# Mutations in a minibinder against a Carnobacterium acetyltransferase family protein

The target was an acetyltransferase family protein from Carnobacterium.

Target sequence: MKKNEINYQQATPKDYAQIIQVWKRSVLATHHFLKPEDMSSIEAEIRYWLPKMNVQVWSQSEKMIGFSAVSEDTLEMLFIDPNQIGKGYGKQILKELLSAFEVTKVDVNEQNEAAVTFYLKNGFQIATRDELDSEGRAYPILHLELTK

Starting binder sequence: SPRLPPEEAKRLRRRLKRAYVGLAARGARRLGLRDDPALEAEPDAFLDAADRVVSYDDAEALLDSAREHSILRDEIFGPEGMSGAEFVERYLR

This is the structural model for those sequences.
Amino acid sequence: MKKNEINYQQATPKDYAQIIQVWKRSVLATHHFLKPEDMSSIEAEIRYWLPKMNVQVWSQSEKMIGFSAVSEDTLEMLFIDPNQIGKGYGKQILKELLSAFEVTKVDVNEQNEAAVTFYLKNGFQIATRDELDSEGRAYPILHLELTK
Amino acid sequence: SPRLPPEEAKRLRRRLKRAYVGLAARGARRLGLRDDPALEAEPDAFLDAADRVVSYDDAEALLDSAREHSILRDEIFGPEGMSGAEFVERYLR
Repeated sequence: MKKNEINYQQATPKDYAQIIQVWKRSVLATHHFLKPEDMSSIEAEIRYWLPKMNVQVWSQSEKMIGFSAVSEDTLEMLFIDPNQIGKGYGKQILKELLSAFEVTKVDVNEQNEAAVTFYLKNGFQIATRDELDSEGRAYPILHLELTK
Repeated sequence: SPRLPPEEAKRLRRRLKRAYVGLAARGARRLGLRDDPALEAEPDAFLDAADRVVSYDDAEALLDSAREHSILRDEIFGPEGMSGAEFVERYLR
């Protein structure tokens, strides 16, 4: 059985441009509900947050698969390049985040149905719901918690 | 107001930091000030102070203080100067 050998490293400022491009491609593929002006605003927000969070770059054979951002026990972001979807990387990355980073919480847009399904299938349950995101936009957020 | 239970206080601090930084980043972008080092430093001071918030009263007081000193006051608190209590009600509850 051939191992899917993925690795991670902490992001440095040299990675930020590529991280933003992965984010853009992923959001265009998975977040069709976002208005274009909101996507631009969120990009600016991410640029402020990247240096302030614990950010991992996930790679296979030196090719970036995606990135994640963790704050304390919460997975703030997990984005996989659409060119890398369908290879089981999401589940592999999530397993490592749960064990090595002790993640127990995830926030996810309710309208991103594929991501919601993914987390529910991987041991999370809905704890609470906000009708608005953190900046007051009408994009409902599900606050997920890991079941025991 | 009394101190919140630990998990509730953690949730409040997280929401407070995300709302403030998000509105500041959006404001800086709208004004064409993105990549300004001075504007990037302002959220860091707020984030540090926010780590000590354990009640809604703490959040209101921090926001009222930030409102008086923020370069992006109108963008974060609106042109009429939203109070810390109004900010909590709008973004944090």

Every structure and outcome described here was computed, and none came from a binding measurement.

## L47E

Leu47, in helix 2 of the binder, lay against the target's Trp49 and Lys52 and was changed to glutamate. The variant was expected to be a weaker binder than the starting design, which remained the reference. It could not be placed reliably on the target. A carboxylate probably made a poor partner for the tryptophan ring, even with a lysine nearby.

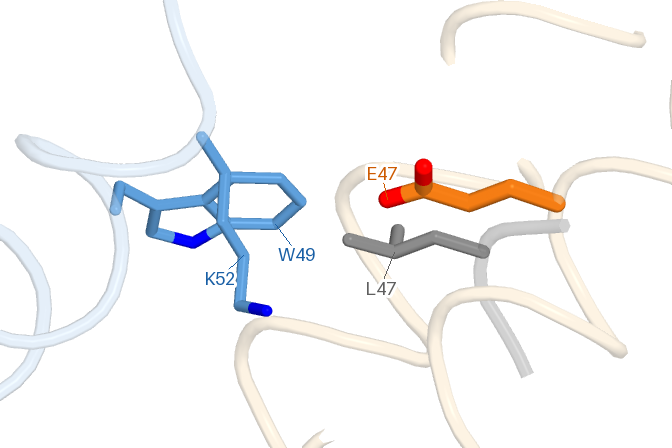
L47E beside target Trp49 and Lys52, with the old side chain in gray, the new one in orange and target residues in blue. The close-ups each come from a single predicted structure, whose polar contacts are dashed; the discussion ignores those that don't recur across predictions.

## V21M and R26Y

In binder helix 1, Val21 rested on the target's Tyr48 and Trp49, while Arg26 sat near the like charge of target Arg137. Replacing them with methionine and tyrosine was predicted to diminish binding. No dependable pose emerged. Methionine may have fitted the aromatic surface less well than compact valine, but the two mutations could not be judged separately.

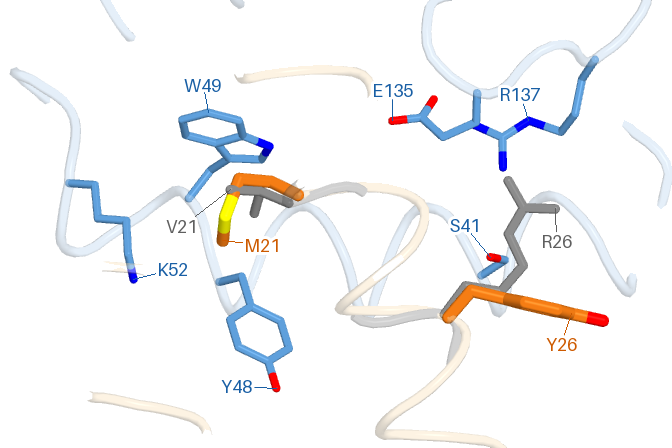
V21M and R26Y laid onto the reference pose, near target Tyr48, Trp49 and Arg137.

## Y91E

Glutamate replaced the binder's Tyr91, a helix 5 residue that covered Glu135 and Gly136 in a target loop. The modelled interaction got weaker, and the binder's position became uncertain. The mutation removed a broad ring and introduced a negative charge where Glu135 could repel it, either of which might explain the loss.

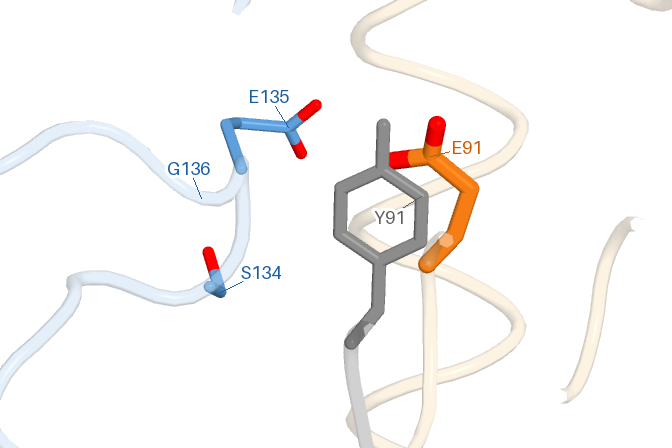
Y91E with target Ser134, Glu135 and Gly136.

## P43L

Pro43 in binder helix 2, which touched the target's Tyr48, was mutated to leucine. This was predicted to boost binding, and the variant became the reference. Leu43 met the same tyrosine. Its larger, more flexible side chain may have covered the ring better, and removing proline may also have steadied the helix.

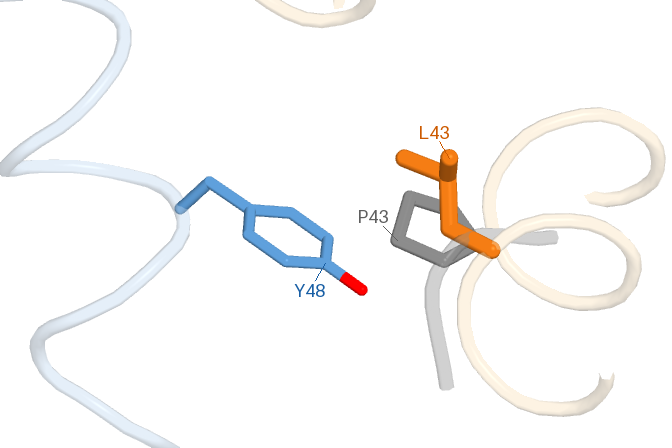
P43L against target Tyr48.

## K10N and L43I

The binder's Lys10, in helix 1, formed salt bridges with the target's Glu72 and Asp73, close to target Lys105. It became asparagine, while binder Leu43, on target Tyr48, became isoleucine. The pair scored far below the reference and gave no trustworthy pose. Loss of the positive charge was one plausible cause, and a β-branched side chain in helix 2 was another.

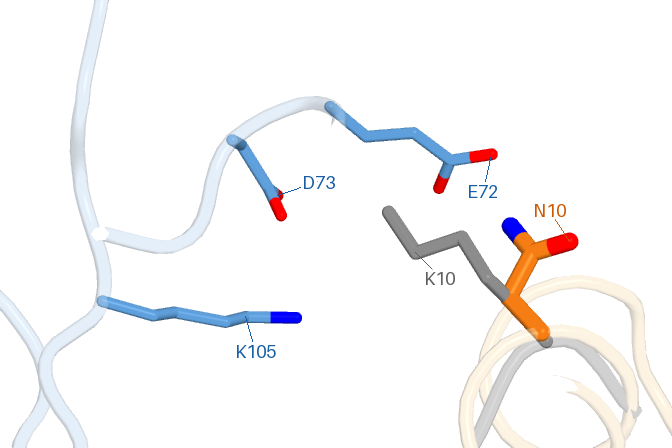
K10N with target Glu72, Asp73 and Lys105.

## R15K

Lysine was substituted for Arg15 of binder helix 1, the salt-bridge partner of the target's Asp130. Predicted binding was essentially unchanged, so the reference was kept. Lys15 made the same bridge, suggesting that either positive side chain could serve here.

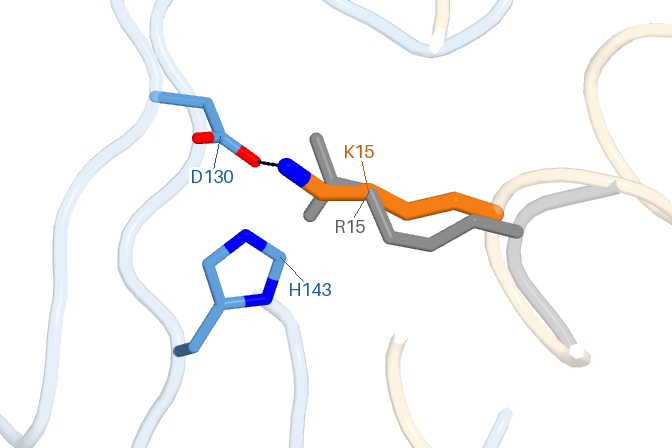
R15K near target Asp130 and His143.

## R14Y

Arg14 in binder helix 1 paired with Glu76 and Asp107, both on target strands. With tyrosine in its place, the design was expected to be a much weaker binder. The complex could not be modelled with confidence. A neutral phenol can donate a hydrogen bond, but it probably could not replace a positive group shared between carboxylates.

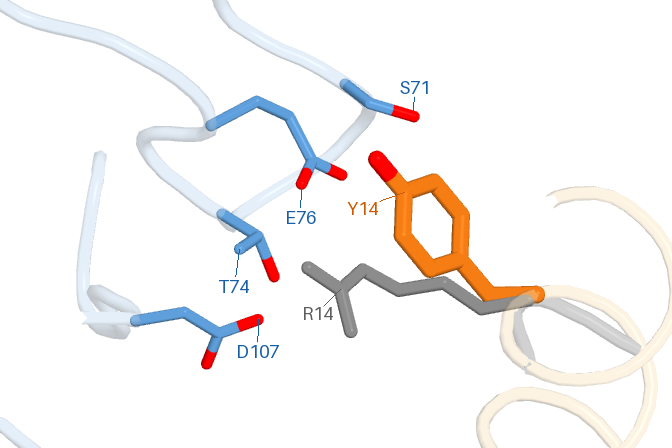
R14Y laid onto the reference pose, with target Ser71, Thr74, Glu76 and Asp107.

## R18K and R34E

Arg18 of binder helix 1, salt-bridged to the target's Glu76, became lysine. Alongside it, Arg34 in a binder loop, near the target's Arg47, became glutamate. Together the mutations were computed to be favorable, and both were carried forward. Lys18 retained the bridge, whereas Glu34 made no lasting contact with the target. Relief of repulsion from Arg47 may have helped, as may a better fit of lysine, but neither mutation was tested alone.

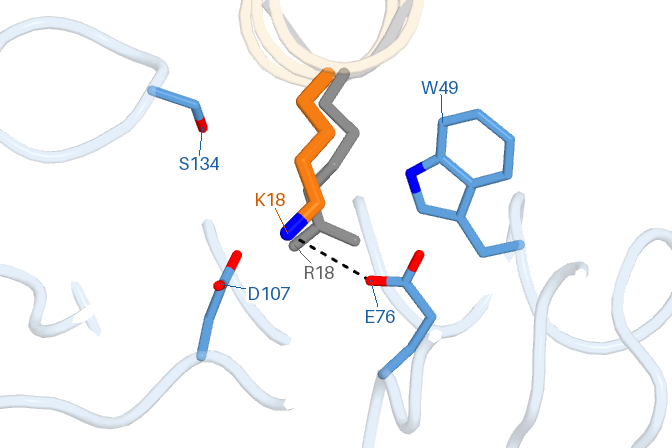
R18K among target Trp49, Glu76, Asp107 and Ser134.

## R14Y and Y91F

This variant combined tyrosine at binder Arg14, the partner of target Glu76 and Asp107, with phenylalanine at binder Tyr91, which lay over target Glu135 and Gly136. The modelled interaction got far weaker, with no well-defined arrangement of the chains. Since R14Y alone had caused a large predicted loss, the result said little about the hydroxyl of Tyr91.

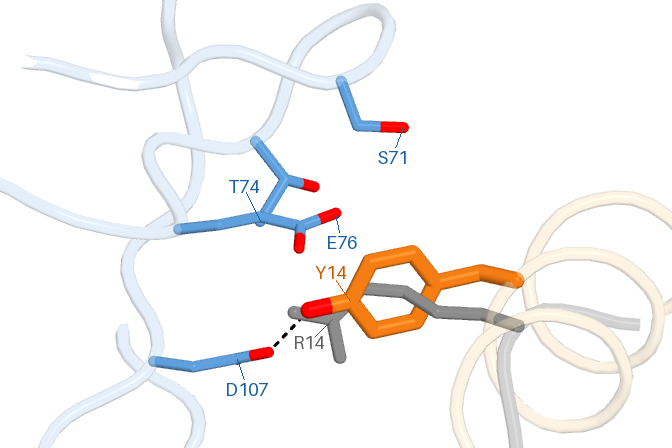
R14Y with target Ser71, Thr74, Glu76 and Asp107.

## R14H and Y91T

The same binder residues were changed again, Arg14 at the target's acidic pair to histidine and Tyr91 on the target loop to threonine. The variant scored far below the reference, and its contacts could not be assigned reliably. Histidine is shorter than arginine and mostly uncharged at neutral pH, so it probably failed to sustain the salt bridges. Losing the ring at position 91 may have added to the cost.

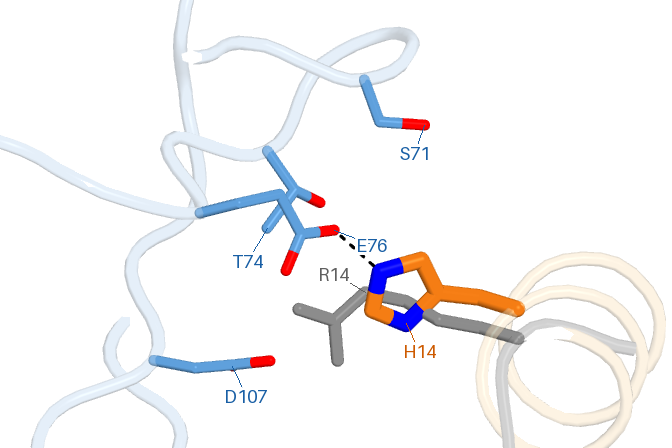
R14H with target Ser71, Thr74, Glu76 and Asp107.

## E7W and L23Y

In binder helix 1, Glu7 formed a salt bridge with the target's Lys105, and Leu23 grazed the target's Glu135. Their replacement by tryptophan and tyrosine was predicted to diminish binding sharply. No credible pose was obtained. Tryptophan could not preserve the charge pair, although the added bulk at either position might also have been responsible.

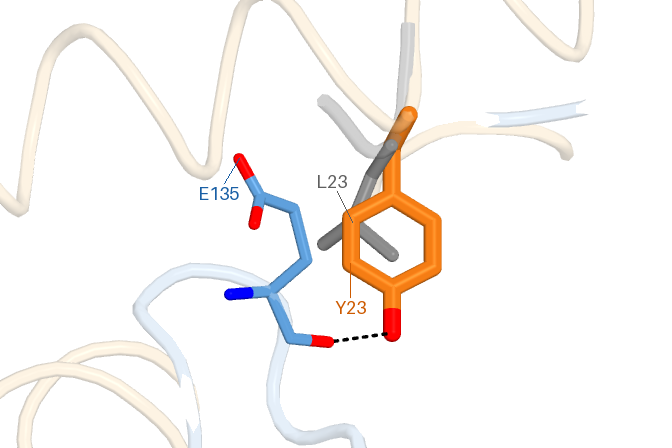
L23Y beside target Glu135.

## L47V

Binder Leu47, which in the current reference contacted the target's Tyr48 and Trp49, was shortened to valine. The variant was expected to be a stronger binder and became the new reference. Val47 kept both aromatic partners. Elsewhere, binder Lys10 gained packing against target Glu72, binder Lys17 reached target Trp49, and binder Asp44 gained a backbone hydrogen bond with target Tyr48. A smaller side chain that was still nonpolar, unlike the earlier glutamate, may have let the helices settle closer to the target.

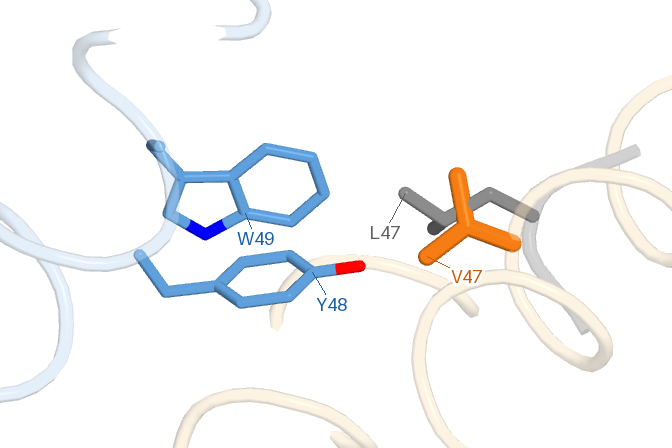
L47V against target Tyr48 and Trp49.

## L23K

Lysine replaced binder Leu23, which made only glancing contact with the target's Glu135. The variant scored about level with the reference and was not retained. Lys23 lay along Glu135 and hydrogen-bonded to its backbone. These added contacts brought no evident gain, perhaps because ordering and desolvating the lysine offset them.

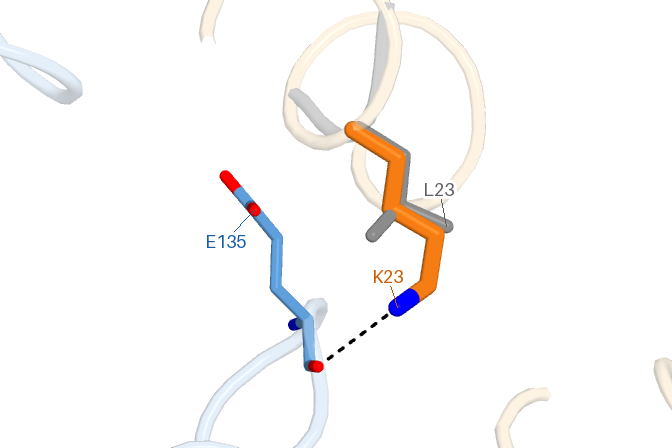
L23K beside target Glu135.

## K10R and S65Q

Binder Lys10, bridged to the target's Glu72 and Asp73, became arginine, and Ser65 in binder helix 3, which had no persistent target contact, became glutamine. The combination was computed to be roughly neutral, leaving the reference in place. Arg10 only brushed Glu72, and Gln65 found no stable partner. The bridges at position 10 thus appeared dispensable, unless the glutamine compensated indirectly.

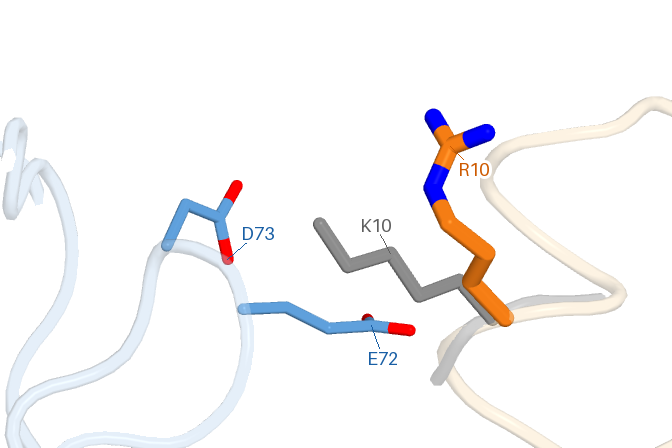
K10R with target Glu72 and Asp73.

## L23Y

Tyrosine was next introduced alone at binder Leu23, on the fringe of the target's Glu135. This mutation was computed to be unfavorable. Like lysine, Tyr23 packed against Glu135 and hydrogen-bonded to its backbone, but here binder Tyr91 lost its contact with that residue. The two rings may have competed for the same loop. L23Y could therefore have contributed to the larger loss seen with E7W, although the reference had since changed.

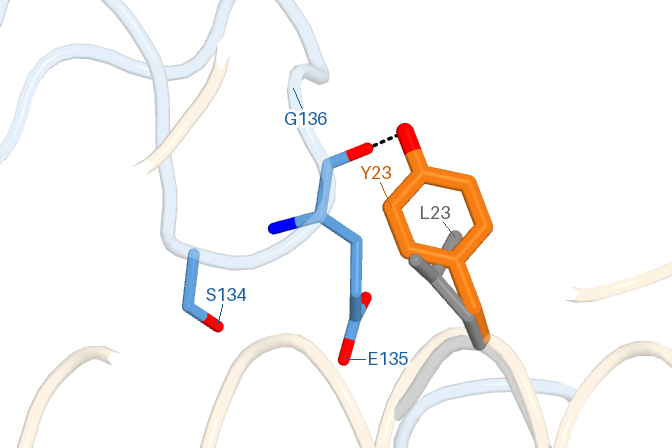
L23Y with target Ser134, Glu135 and Gly136.

## K10R

Arginine was also tried alone in place of binder Lys10, the partner of target Glu72 and Asp73. The modelled interaction stayed about as strong, and the reference kept its lysine. Arg10 bridged to Glu72 but not Asp73 and remained near target Lys105. The exact pairing seemed to matter little when the position stayed positive.

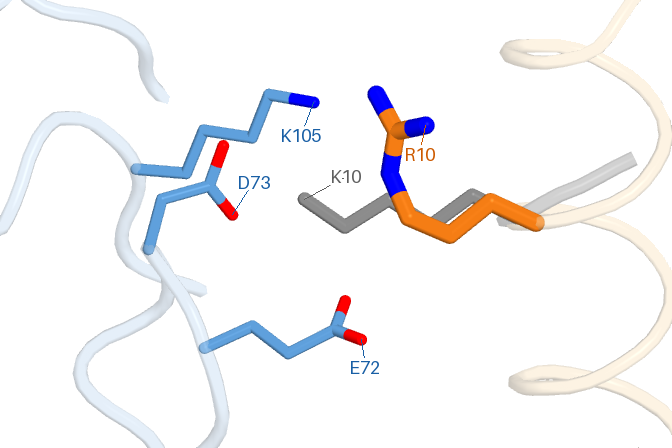
K10R with target Glu72, Asp73 and Lys105.

## R29V

Arg29 in binder helix 1, which leaned on Ser40 in a target helix, was mutated to valine. The change was predicted to boost binding and was carried forward. Val29 touched the same serine, so the contacts did not explain the gain. Possibly a compact side chain gave similar packing without the cost of confining a long, charged one that had no salt bridge to the target.

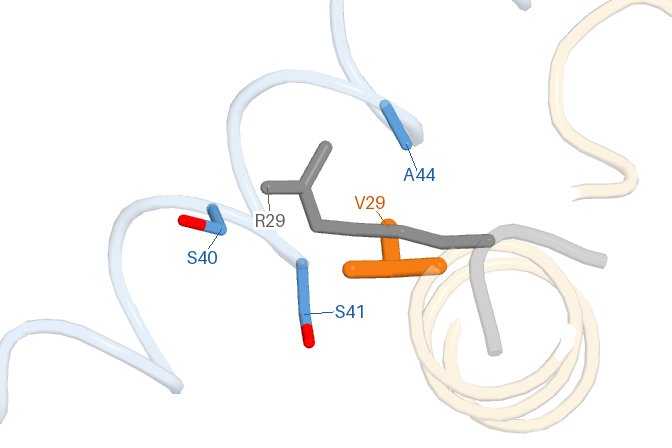
R29V near target Ser40, Ser41 and Ala44.

## R18K, R29V, R34E, P43L and L47V combined

The best design carried these five mutations. It was expected to be a far stronger binder than the starting design, and its interface was predicted with confidence.

Final binder sequence: SPRLPPEEAKRLRRRLKKAYVGLAARGAVRLGLEDDPALEAELDAFVDAADRVVSYDDAEALLDSAREHSILRDEIFGPEGMSGAEFVERYLR

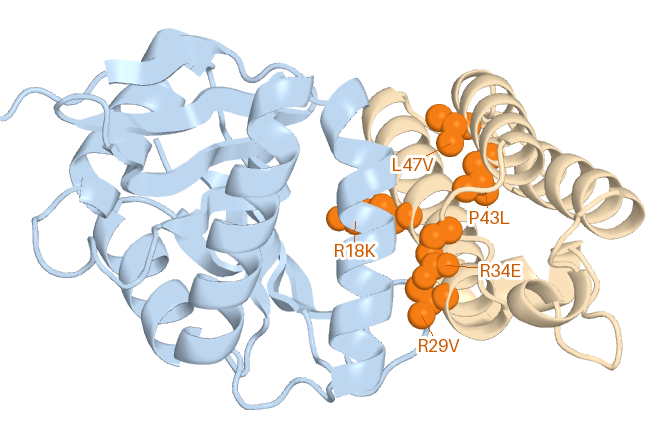
The whole final complex, with the target in pale blue, the binder in pale orange and side chains that differ from the start as orange spheres.

## What the predictions favored

The predictions favored a binder whose helix 1 complemented the target's charges. Arg14, facing target Glu76 and Asp107, was the clearest requirement, since every variant that replaced it scored far below its reference. Arginine or lysine served at binder positions 10 and 15, opposite target Glu72 and Asp130, and either bridged from position 18 to target Glu76. Binder Glu7 paired with target Lys105, although its contribution was never isolated.

The target's Tyr48 and Trp49 were best matched by aliphatic side chains, namely the binder's Val21, Leu43 and Val47, supported by Lys17 and Asp44. Size had to suit the site, with leucine preferred over proline at position 43 and valine over leucine at 47. Valine was also favored at binder position 29, against target Ser40, while binder Tyr91 covered target Glu135 and Gly136.

The predictions argued against removing the charge of binder Arg14, placing glutamate at binder position 47 or 91, and putting tyrosine at position 23, where it appeared to crowd Tyr91. More tentatively, they favored avoiding a positive charge at binder position 34, near the target's Arg47.